Designing a helical minibinder against a CUB domain-containing protein

The surface that this binder covers on its target, a CUB domain-containing protein, is long and chemically mixed. It runs from a patch of strands and neighbouring loops out along the chain's tail, which includes a short helical stretch. The binder has 93 residues and lays two helices along this surface. Every structure and outcome here is a prediction, and none rests on a binding measurement.

Target sequence: MNHCWCLFYILVPCFSNFTAPMGTVLSPDYPEGYGNNLNCVWLIISEPGSRIHLAFNDFDLEPPYDFLTVRDGDQSEATMLGRFSGAEVPSHLTSNSNILQLEFQADHSMSGRGFNITYSSEQTISYLKIYLY

Starting binder sequence: GQLSPGEQEEKEEKERERVLRNIRAQKRNAKRMYKMAMGNIESQMQEFMENVAPGLGPEKTQMVMQEFQQEQQMLHEAYQMLMQKLNQQEAQQ

Folding the sequences together gives this model.
């Protein structure tokens, strides 16, 4: 195989913003298996004042090398909510801010099924902005 | 050791059952999260209509209500897309 295609695989589908009020985040090739040399970042972005809920539907990462890290907030003020590996499905998570970051790291080891996460936003509609316009 | 034809069929059926349970769990979680999110919007609409709208004119009240309705529509469409995909995956088993 030509090594040039490793960059193409890494660049395609490993960064996405999710702005819908609910949806699904999947690891690459879920449930067939995610592969190696992955460093993926997904952002779930809701309206200011909203919170984001995560429900894990399935979770299977290869310990001790592969991790999903969930952070609450923008990069400069993000707080880690958890760092997960193994086959135990994580508990539901809720943010305090309107941005969640999911960072998935998989190295040059065996891979698992990956994960399947449903998210939804707890919307808080700010009518003051509309009211004052 | 290599599995007999009967043991292989049993293993494959157990795997299909596991996948179906996971899809159905995904549908239950999505439905629960949708109901919670829609209920939150409806509660905010009720609070607005009871406590804020009387102090506004009809034009501003209508503008705020349109924003709530747009959020409900976006949530509904996101939910419908997710459920359509899950129903398709379930039918493929």
């Amino acid at each position: 195989m030509n090594h040039c295609w490793c960059l193409f695989y890494i660049l395609v589908p490993c960064f996405s913003n999710f702005t819908a009020p609910m949806g699904t985040v999947l690891s690459p090739d879920y449930p067939e298996g995610y592969g190696n040399n992955l460093n993926c970042v997904w952002l779930i972005i809701s309206e200011p004042g909203s919170r984001i809920h995560l429900a894990f539907n399935d979770f299977d990462l290869e310990p001790p090398y592969d991790f999903l890290t969930v952070r609450d907030g923008d990069q400069s003020e993000a707080t880690m909510l958890g760092r997960f590996s193994g086959a135990e499905v994580p508990s539901h998570l809720t943010s305090n801010s309107n941005i969640l970051q999911l960072e998935f790291q998989a190295d040059h080891s065996m891979s698992g099924r990956g994960f399947n996460i449903t998210y939804s936003s707890e919307q808080t509609i700010s009518y003051l902005k509309i009211y004052l316009y | 050791g290599q599995l007999s034809p009967g043991e292989q069929e049993e293993k494959e059926e157990k795997e299909r059952e596991r996948v179906l349970r996971n899809i159905r769990a995904q549908k239950r979680n999505a439905k629960r999260m949708y109901k919670m999110a829609m209920g939150n919007i409806e509660s905010q609409m009720q609070e607005f209509m009871e406590n804020v709208a009387p102090g506004l004119g009809p034009e501003k009240t209508q503008m705020v209500m349109q924003e709530f309705q747009q959020e409900q529509q976006m949530l509904h469409e996101a939910y419908q897309m997710l459920m359509q995909k899950l129903n398709q995956q379930e039918a493929q088993q």

Each round makes one or two changes to the parent, the best design up to that point, and is judged against it.

Q: What does Y34->H, in the binder's first helix, do?

A: It is expected to hurt, and the starting design remains the parent. Binder Y34 rests against target M22, whereas the histidine variant has no reliable pose. Histidine is smaller and more polar, so it probably makes a poorer cover for a greasy methionine.

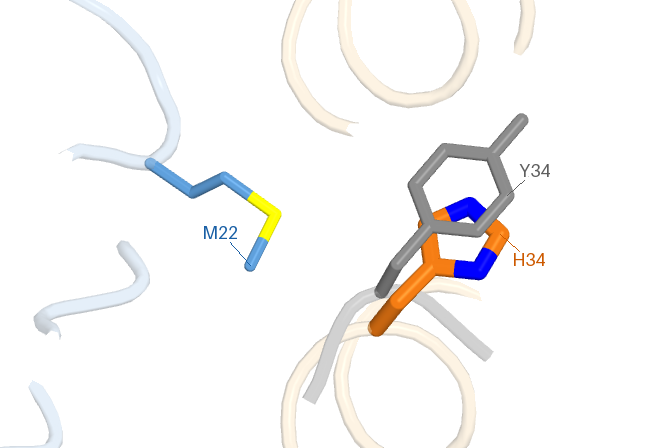
Y34->H beside target M22, with the old side chain gray, the new one orange and target residues blue, as in all the close-ups. Dashes in these pictures mark polar contacts in a single prediction; the text goes by what most predictions agree on, which may be fewer bonds.

Q: What about E71->Y, in the second helix?

A: The modelled interface improves, and this variant becomes the parent. The glutamate leans only on target I125, while the tyrosine lies against P21, Q123 and I125. A broad ring plausibly suits the proline and isoleucine better than a charged group that prefers water. Elsewhere, binder Q26 gains packing against target N116, and binder N40 against target E122.

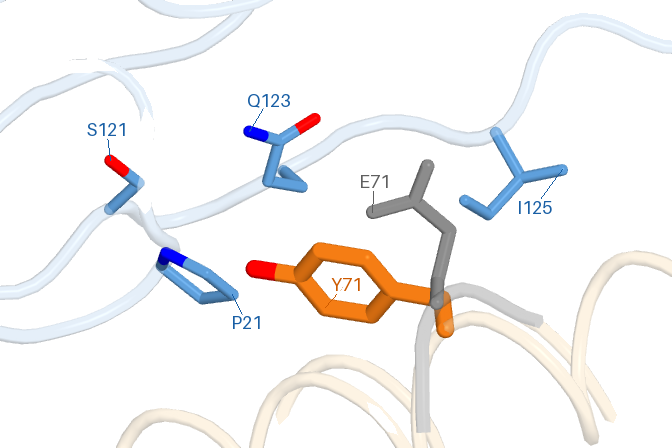
E71->Y with target P21, S121, Q123 and I125.

Q: How does K60->I, early in the second helix, fare?

A: Predicted binding is much weaker, so the parent stays. Binder K60 lies against target I130, and with isoleucine the binder cannot be placed with confidence. Lysine offers a long, flexible hydrocarbon stem with a polar tip, which a short, branched side chain may be unable to imitate.

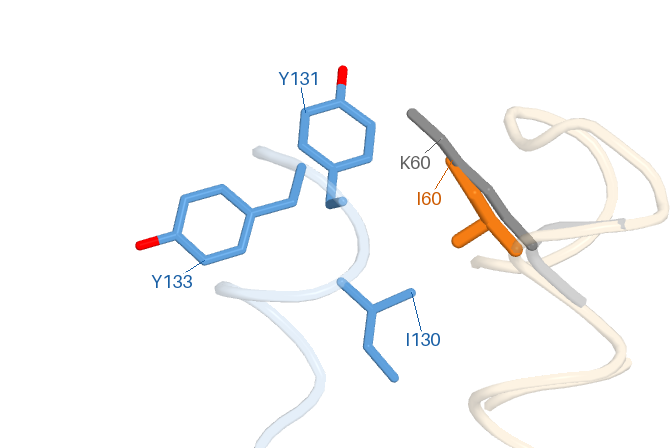
K60->I overlaid on the parent's pose, with target I130, Y131 and Y133.

Q: Suppose A25->V and M36->R are made together in the first helix?

A: The pair is predicted to improve binding greatly, and both changes pass into the new parent. Binder A25 only grazes target N57, but the larger valine settles against it. At binder position 36, arginine keeps the methionine's packing on target H53 and adds a salt bridge to target E122. Both gains make chemical sense, and this round cannot divide the credit.

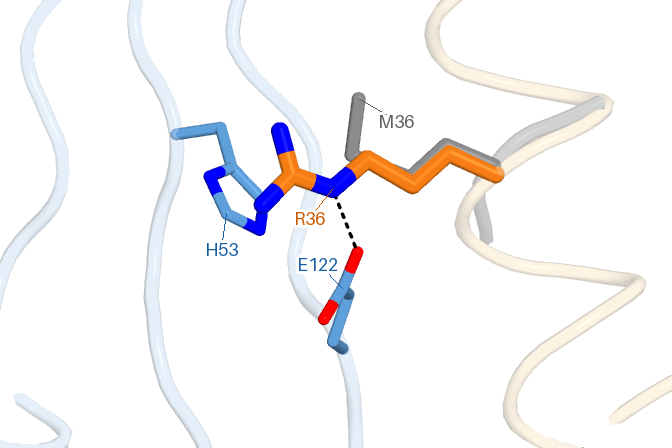
M36->R with target H53 and E122.

Q: What follows from R36->N with F68->Y, one in each helix?

A: The modelled interface deteriorates sharply, and neither change is kept. In the parent, R36 meets target H53 and E122, and F68 nestles against target I125 and Y127; the variant's pose is uncertain. Asparagine is short and cannot form a salt bridge, while tyrosine brings a hydroxyl into a largely nonpolar contact. Either could be responsible.

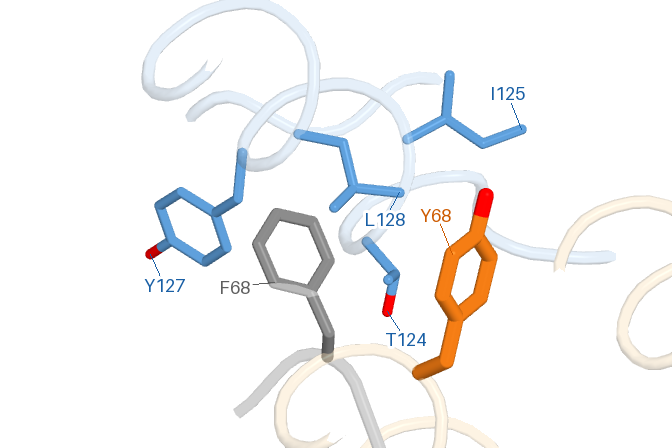
F68->Y with target T124, I125, Y127 and L128.

Q: And R36->M combined with L82->Y, late in the second helix?

A: This variant is far inferior by the score and is dropped. No dependable pose emerges. Returning to methionine gives up the charge that pairs with target E122, and tyrosine adds bulk where binder L82 just brushes target M22, T24 and T118. Earlier parents hold a pose with M36, which casts some suspicion on the tyrosine without proving its role.

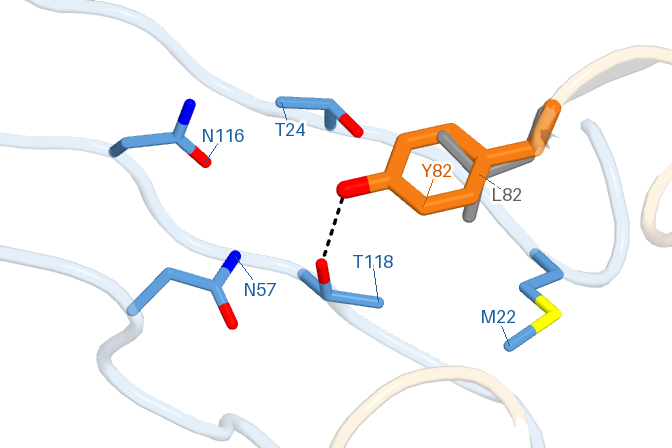
L82->Y with target M22, T24, N57, N116 and T118.

Q: What does L82->F do by itself?

A: It is expected to hurt badly, and leucine stays. The phenylalanine makes only glancing contact with target T24 and T118, the leucine's light touch on M22 is gone, and binder Q26 loses its packing on target N116. These small differences hardly explain so large a loss, though both rings tried here suggest that the site accommodates aromatic bulk poorly.

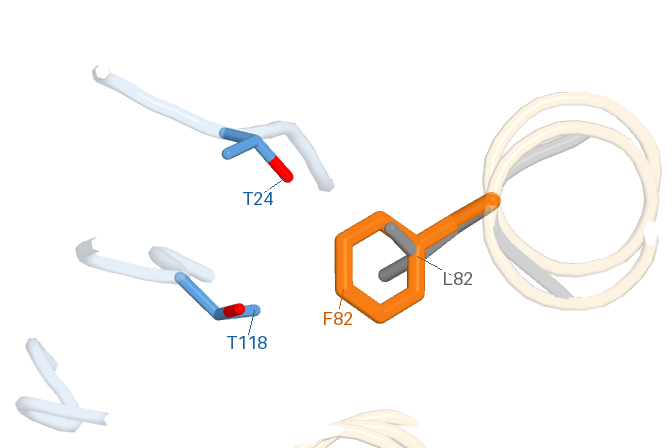
L82->F with target T24 and T118, the parent overlaid on the variant's pose.

Q: What comes of N40->M in the first helix plus V64->I in the second?

A: Together they are predicted to impair binding severely, leaving the parent in place. Binder N40 sits against target E122 and hydrogen-bonds to the backbone of Q123, while binder V64 fits against target Y127 and I130. The variant finds no trustworthy pose. Methionine cannot replace the amide's hydrogen bond, and isoleucine may crowd a snug site, but their effects are not separated.

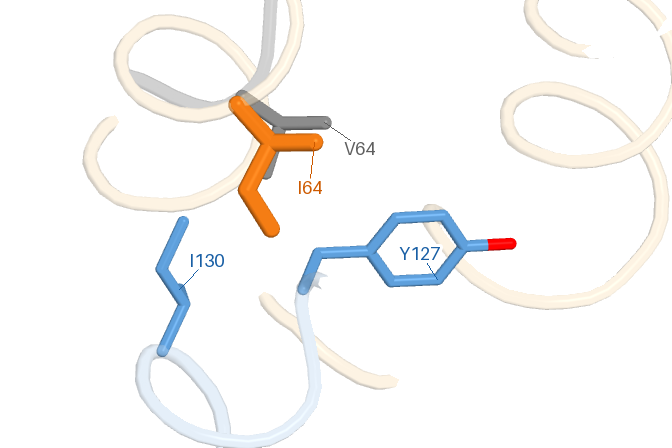
V64->I overlaid on the parent's pose, with target Y127 and I130.

Q: How do F68->Y and Y71->K, a turn apart in the second helix, work out?

A: Predicted binding is far weaker, and both are discarded. In this parent, Y71 covers target P21, Q123 and I125 and also hydrogen-bonds to the backbone of S121, with binder F68 alongside on target I125 and Y127. The variant's placement is unreliable. Both changes make the surface facing I125 more polar, a possible cause, although neither can be blamed alone.

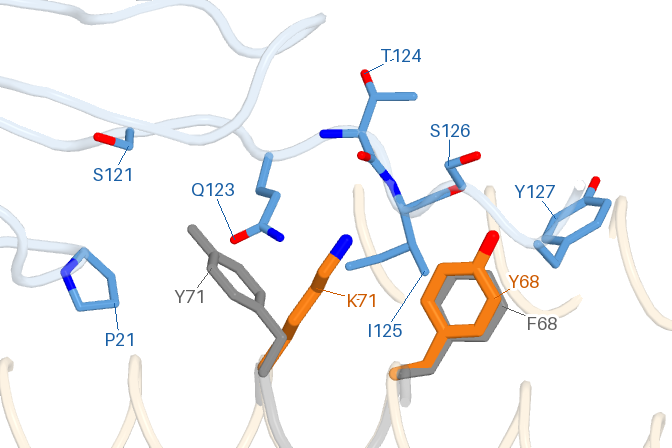
Y71->K and F68->Y overlaid on the parent's pose, with target P21, S121 and Q123 through Y127.

Q: What is the effect of Y71->L alone?

A: The modelled interface deteriorates greatly, so tyrosine is retained. Leucine yields no convincing pose. It is hydrophobic, but it lacks the flat ring that spans target P21 and I125 and the hydroxyl that can reach the S121 backbone. Greasiness alone is apparently insufficient.

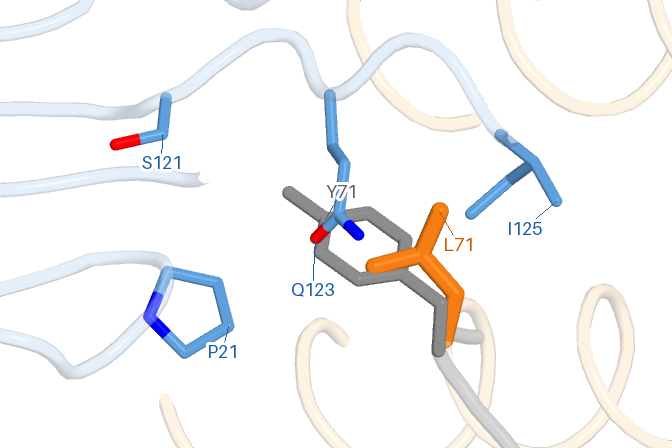
Y71->L overlaid on the parent's pose, with target P21, S121, Q123 and I125.

Q: Back in the first helix, what about R36->I?

A: By the score it is much inferior, and the parent stands. Arginine engages both target H53 and E122, whereas isoleucine keeps no consistent contact with the target. This single change shows that the position matters. Since methionine also reaches H53, length probably secures that contact, and positive charge adds the one with E122.

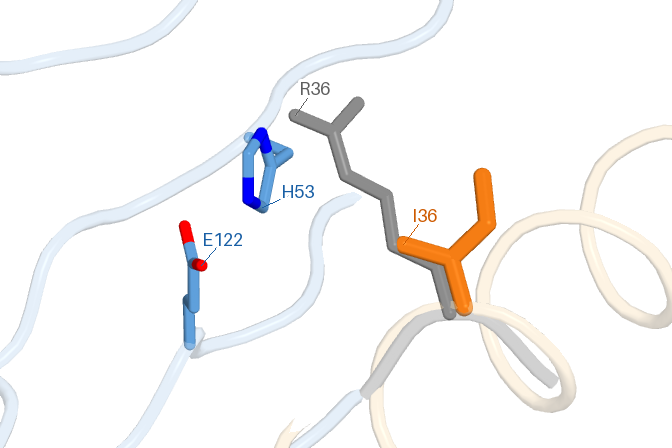
R36->I with target H53 and E122.

Q: Where does Y71->T lead?

A: It is predicted to impair binding heavily and is not adopted. The binder has no well-defined pose. Threonine has a hydroxyl, but holds it close to the helix, presumably too far from the target's S121 backbone, and offers little surface to P21 or I125.

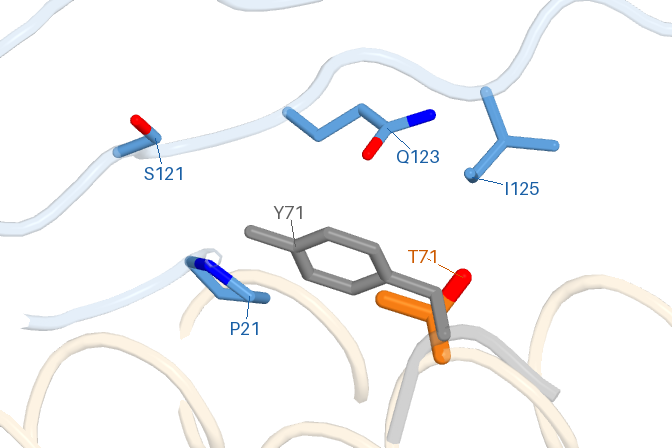
Y71->T overlaid on the parent's pose, with target P21, S121, Q123 and I125.

Q: What if E67->I accompanies Y71->V in the second helix?

A: The combination is expected to hurt considerably, so the parent is unchanged. Binder E67 has only marginal contact with target I125, Y71 has its broad contacts around P21 and I125, and the variant cannot be positioned reliably. Losing the tyrosine could suffice, given the leucine and threonine results, so little can be concluded about position 67.

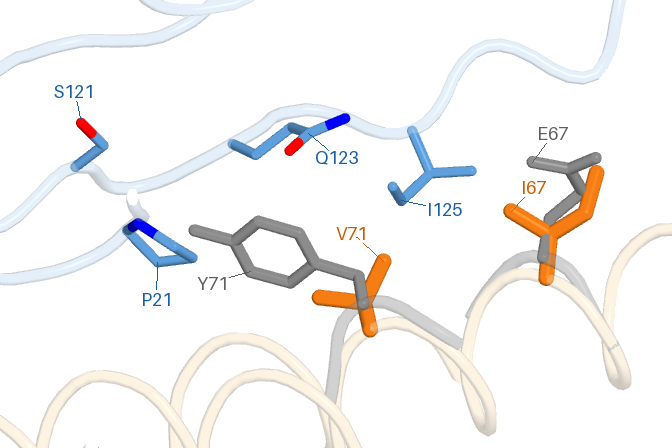
Y71->V and E67->I overlaid on the parent's pose, with target P21, S121, Q123 and I125.

Q: How does the design respond to Q44->H, in the first helix?

A: Predicted binding becomes much weaker, and glutamine stays. Binder Q44 hydrogen-bonds to the backbone of target Q123 and I125 and lies against T124; with histidine, the pose is in doubt. A flexible side chain ending in an amide can donate and accept hydrogen bonds at once, in a geometry that a stiffer ring probably cannot match.

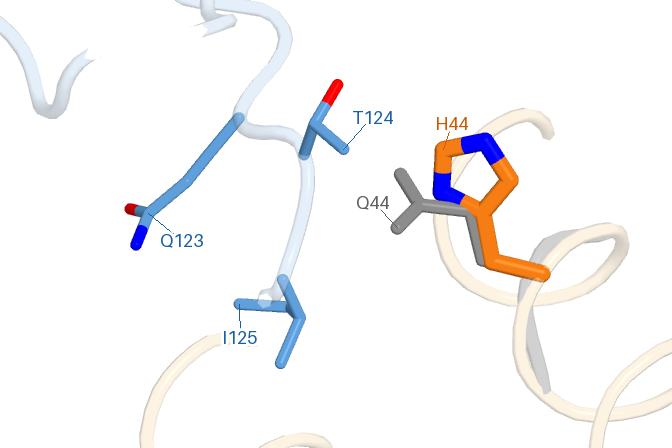
Q44->H overlaid on the parent's pose, with target Q123, T124 and I125.

Q: What happens with F48->I in the first helix and L75->V in the second?

A: The modelled interface deteriorates markedly, and the pair is set aside. Binder F48 rests on target Y127, and binder L75 on target P21 and M22, but the variant lacks a credible pose. Both replacements are smaller and branch near the backbone, so either might leave a gap or fit its helix less comfortably.

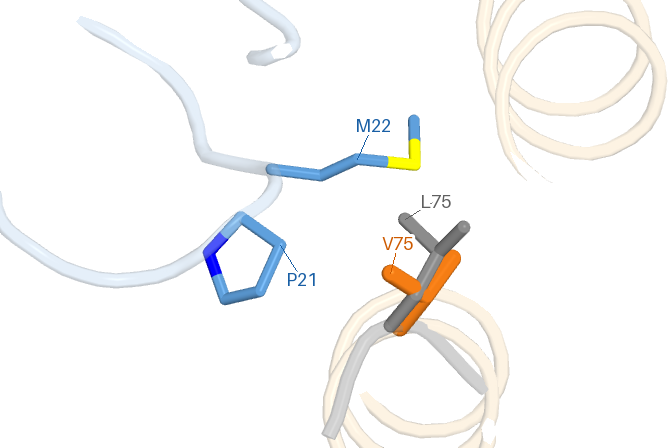
L75->V overlaid on the parent's pose, with target P21 and M22.

Q: What do N29->S and A37->V, both in the first helix, bring?

A: Predicted binding is about the same, and the parent keeps its place. Binder N29 packs against target A55 and hydrogen-bonds to N57; serine loses that packing but bonds to both N57 and T118. Binder A37 scarcely reaches target S121, whereas valine presses on H53 and E122.

The pose also shifts. Binder R18 leaves the like-charged target R113 and meets P31, and binder M33 picks up target M22. Binder Q26 trades its packing on target N57 and its hydrogen bond to N116 for contact with T24. The gains and losses seem to cancel.

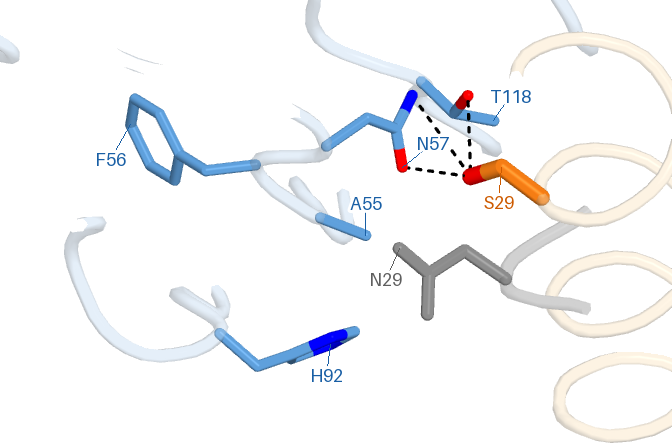
N29->S with target A55, F56, N57, H92 and T118.

Q: And R18->E with K60->M, at opposite ends of the interface?

A: These are predicted to impair binding substantially, and neither is carried forward. Binder R18 lies near the positive target R113 but forms a salt bridge with D58. Binder K60 rests on target I130 and hydrogen-bonds to the backbone of Y133. Neither replacement holds a lasting contact, the pose moves, and binder F68 loses target Y127. Glutamate may be repelled by D58, and methionine lacks lysine's hydrogen-bonding tip, so either could contribute.

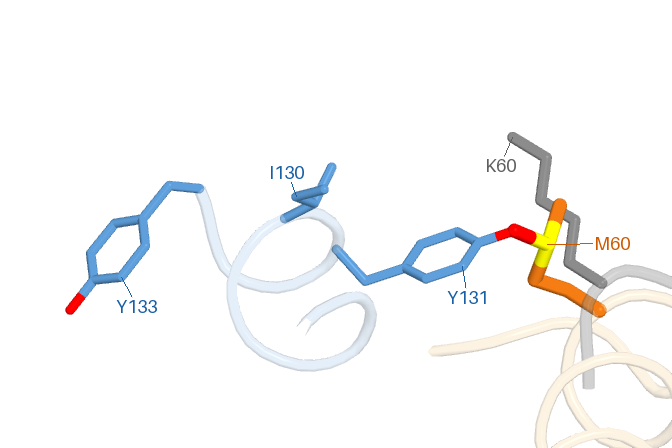
K60->M with target I130, Y131 and Y133.

Q: What does F48->L do on its own?

A: The variant is greatly inferior by the score, so phenylalanine stays. Binder F48 lies against target Y127, and leucine gives no secure pose. Leucine is well suited to helices, so the likelier problem is the loss of a broad aromatic surface, which also fits the isoleucine result.

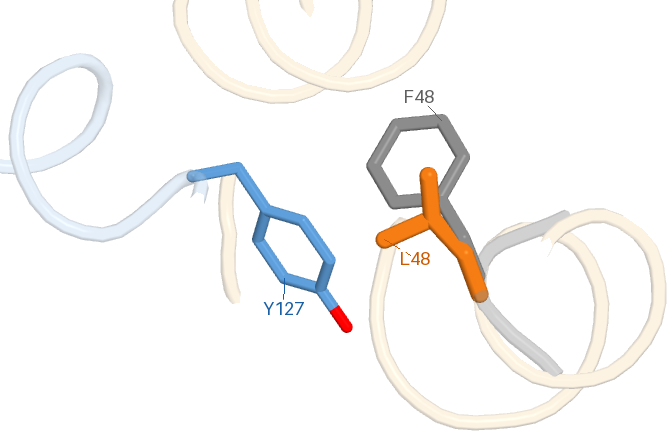
F48->L overlaid on the parent's pose, with target Y127.

The best design overall is the parent from the fourth round, carrying E71->Y, A25->V and M36->R. Its predicted binding is far stronger than that of the start, and its interface is modelled with confidence.

Final binder sequence: GQLSPGEQEEKEEKERERVLRNIRVQKRNAKRMYKRAMGNIESQMQEFMENVAPGLGPEKTQMVMQEFQQYQQMLHEAYQMLMQKLNQQEAQQ

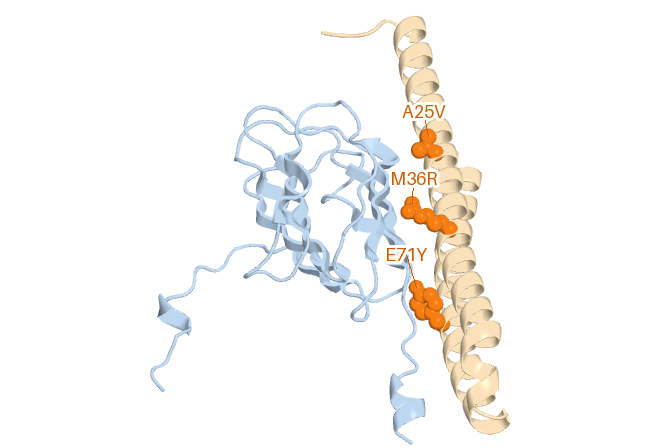
The whole final complex, with the target pale blue, the binder pale orange and the side chains that differ from the start as orange spheres.

So what does this target want from a binder? The predictions favor tyrosine at binder position 71, spanning target P21 and I125 and bonding to the S121 backbone. They favor aromatic rings at 34, against target M22, and at 48, against target Y127. They also favor long polar side chains: arginine at 36 for target H53 and E122, glutamine at 44 for the backbone of Q123 and I125, and lysine at 60 for I130 and the Y133 backbone.

Other contacts are supported less directly, being changed only in pairs or never. Binder M33 covers the target's strands around H53, A55 and T118, while binder V64, F68 and L75 supply nonpolar packing. Binder V25 sits on target N57, and binder R18, Q26 and N40 add polar links. Positions 29 and 37 tolerate serine and valine together.

The predictions argue against shrinking the rings at 34, 48 and 71, putting isoleucine at 36 or 60, replacing the amide at 44 with histidine, or adding aromatic bulk at 82. On this surface, they favor side chains with the reach and shape to fit their partners over a simple increase in hydrophobicity.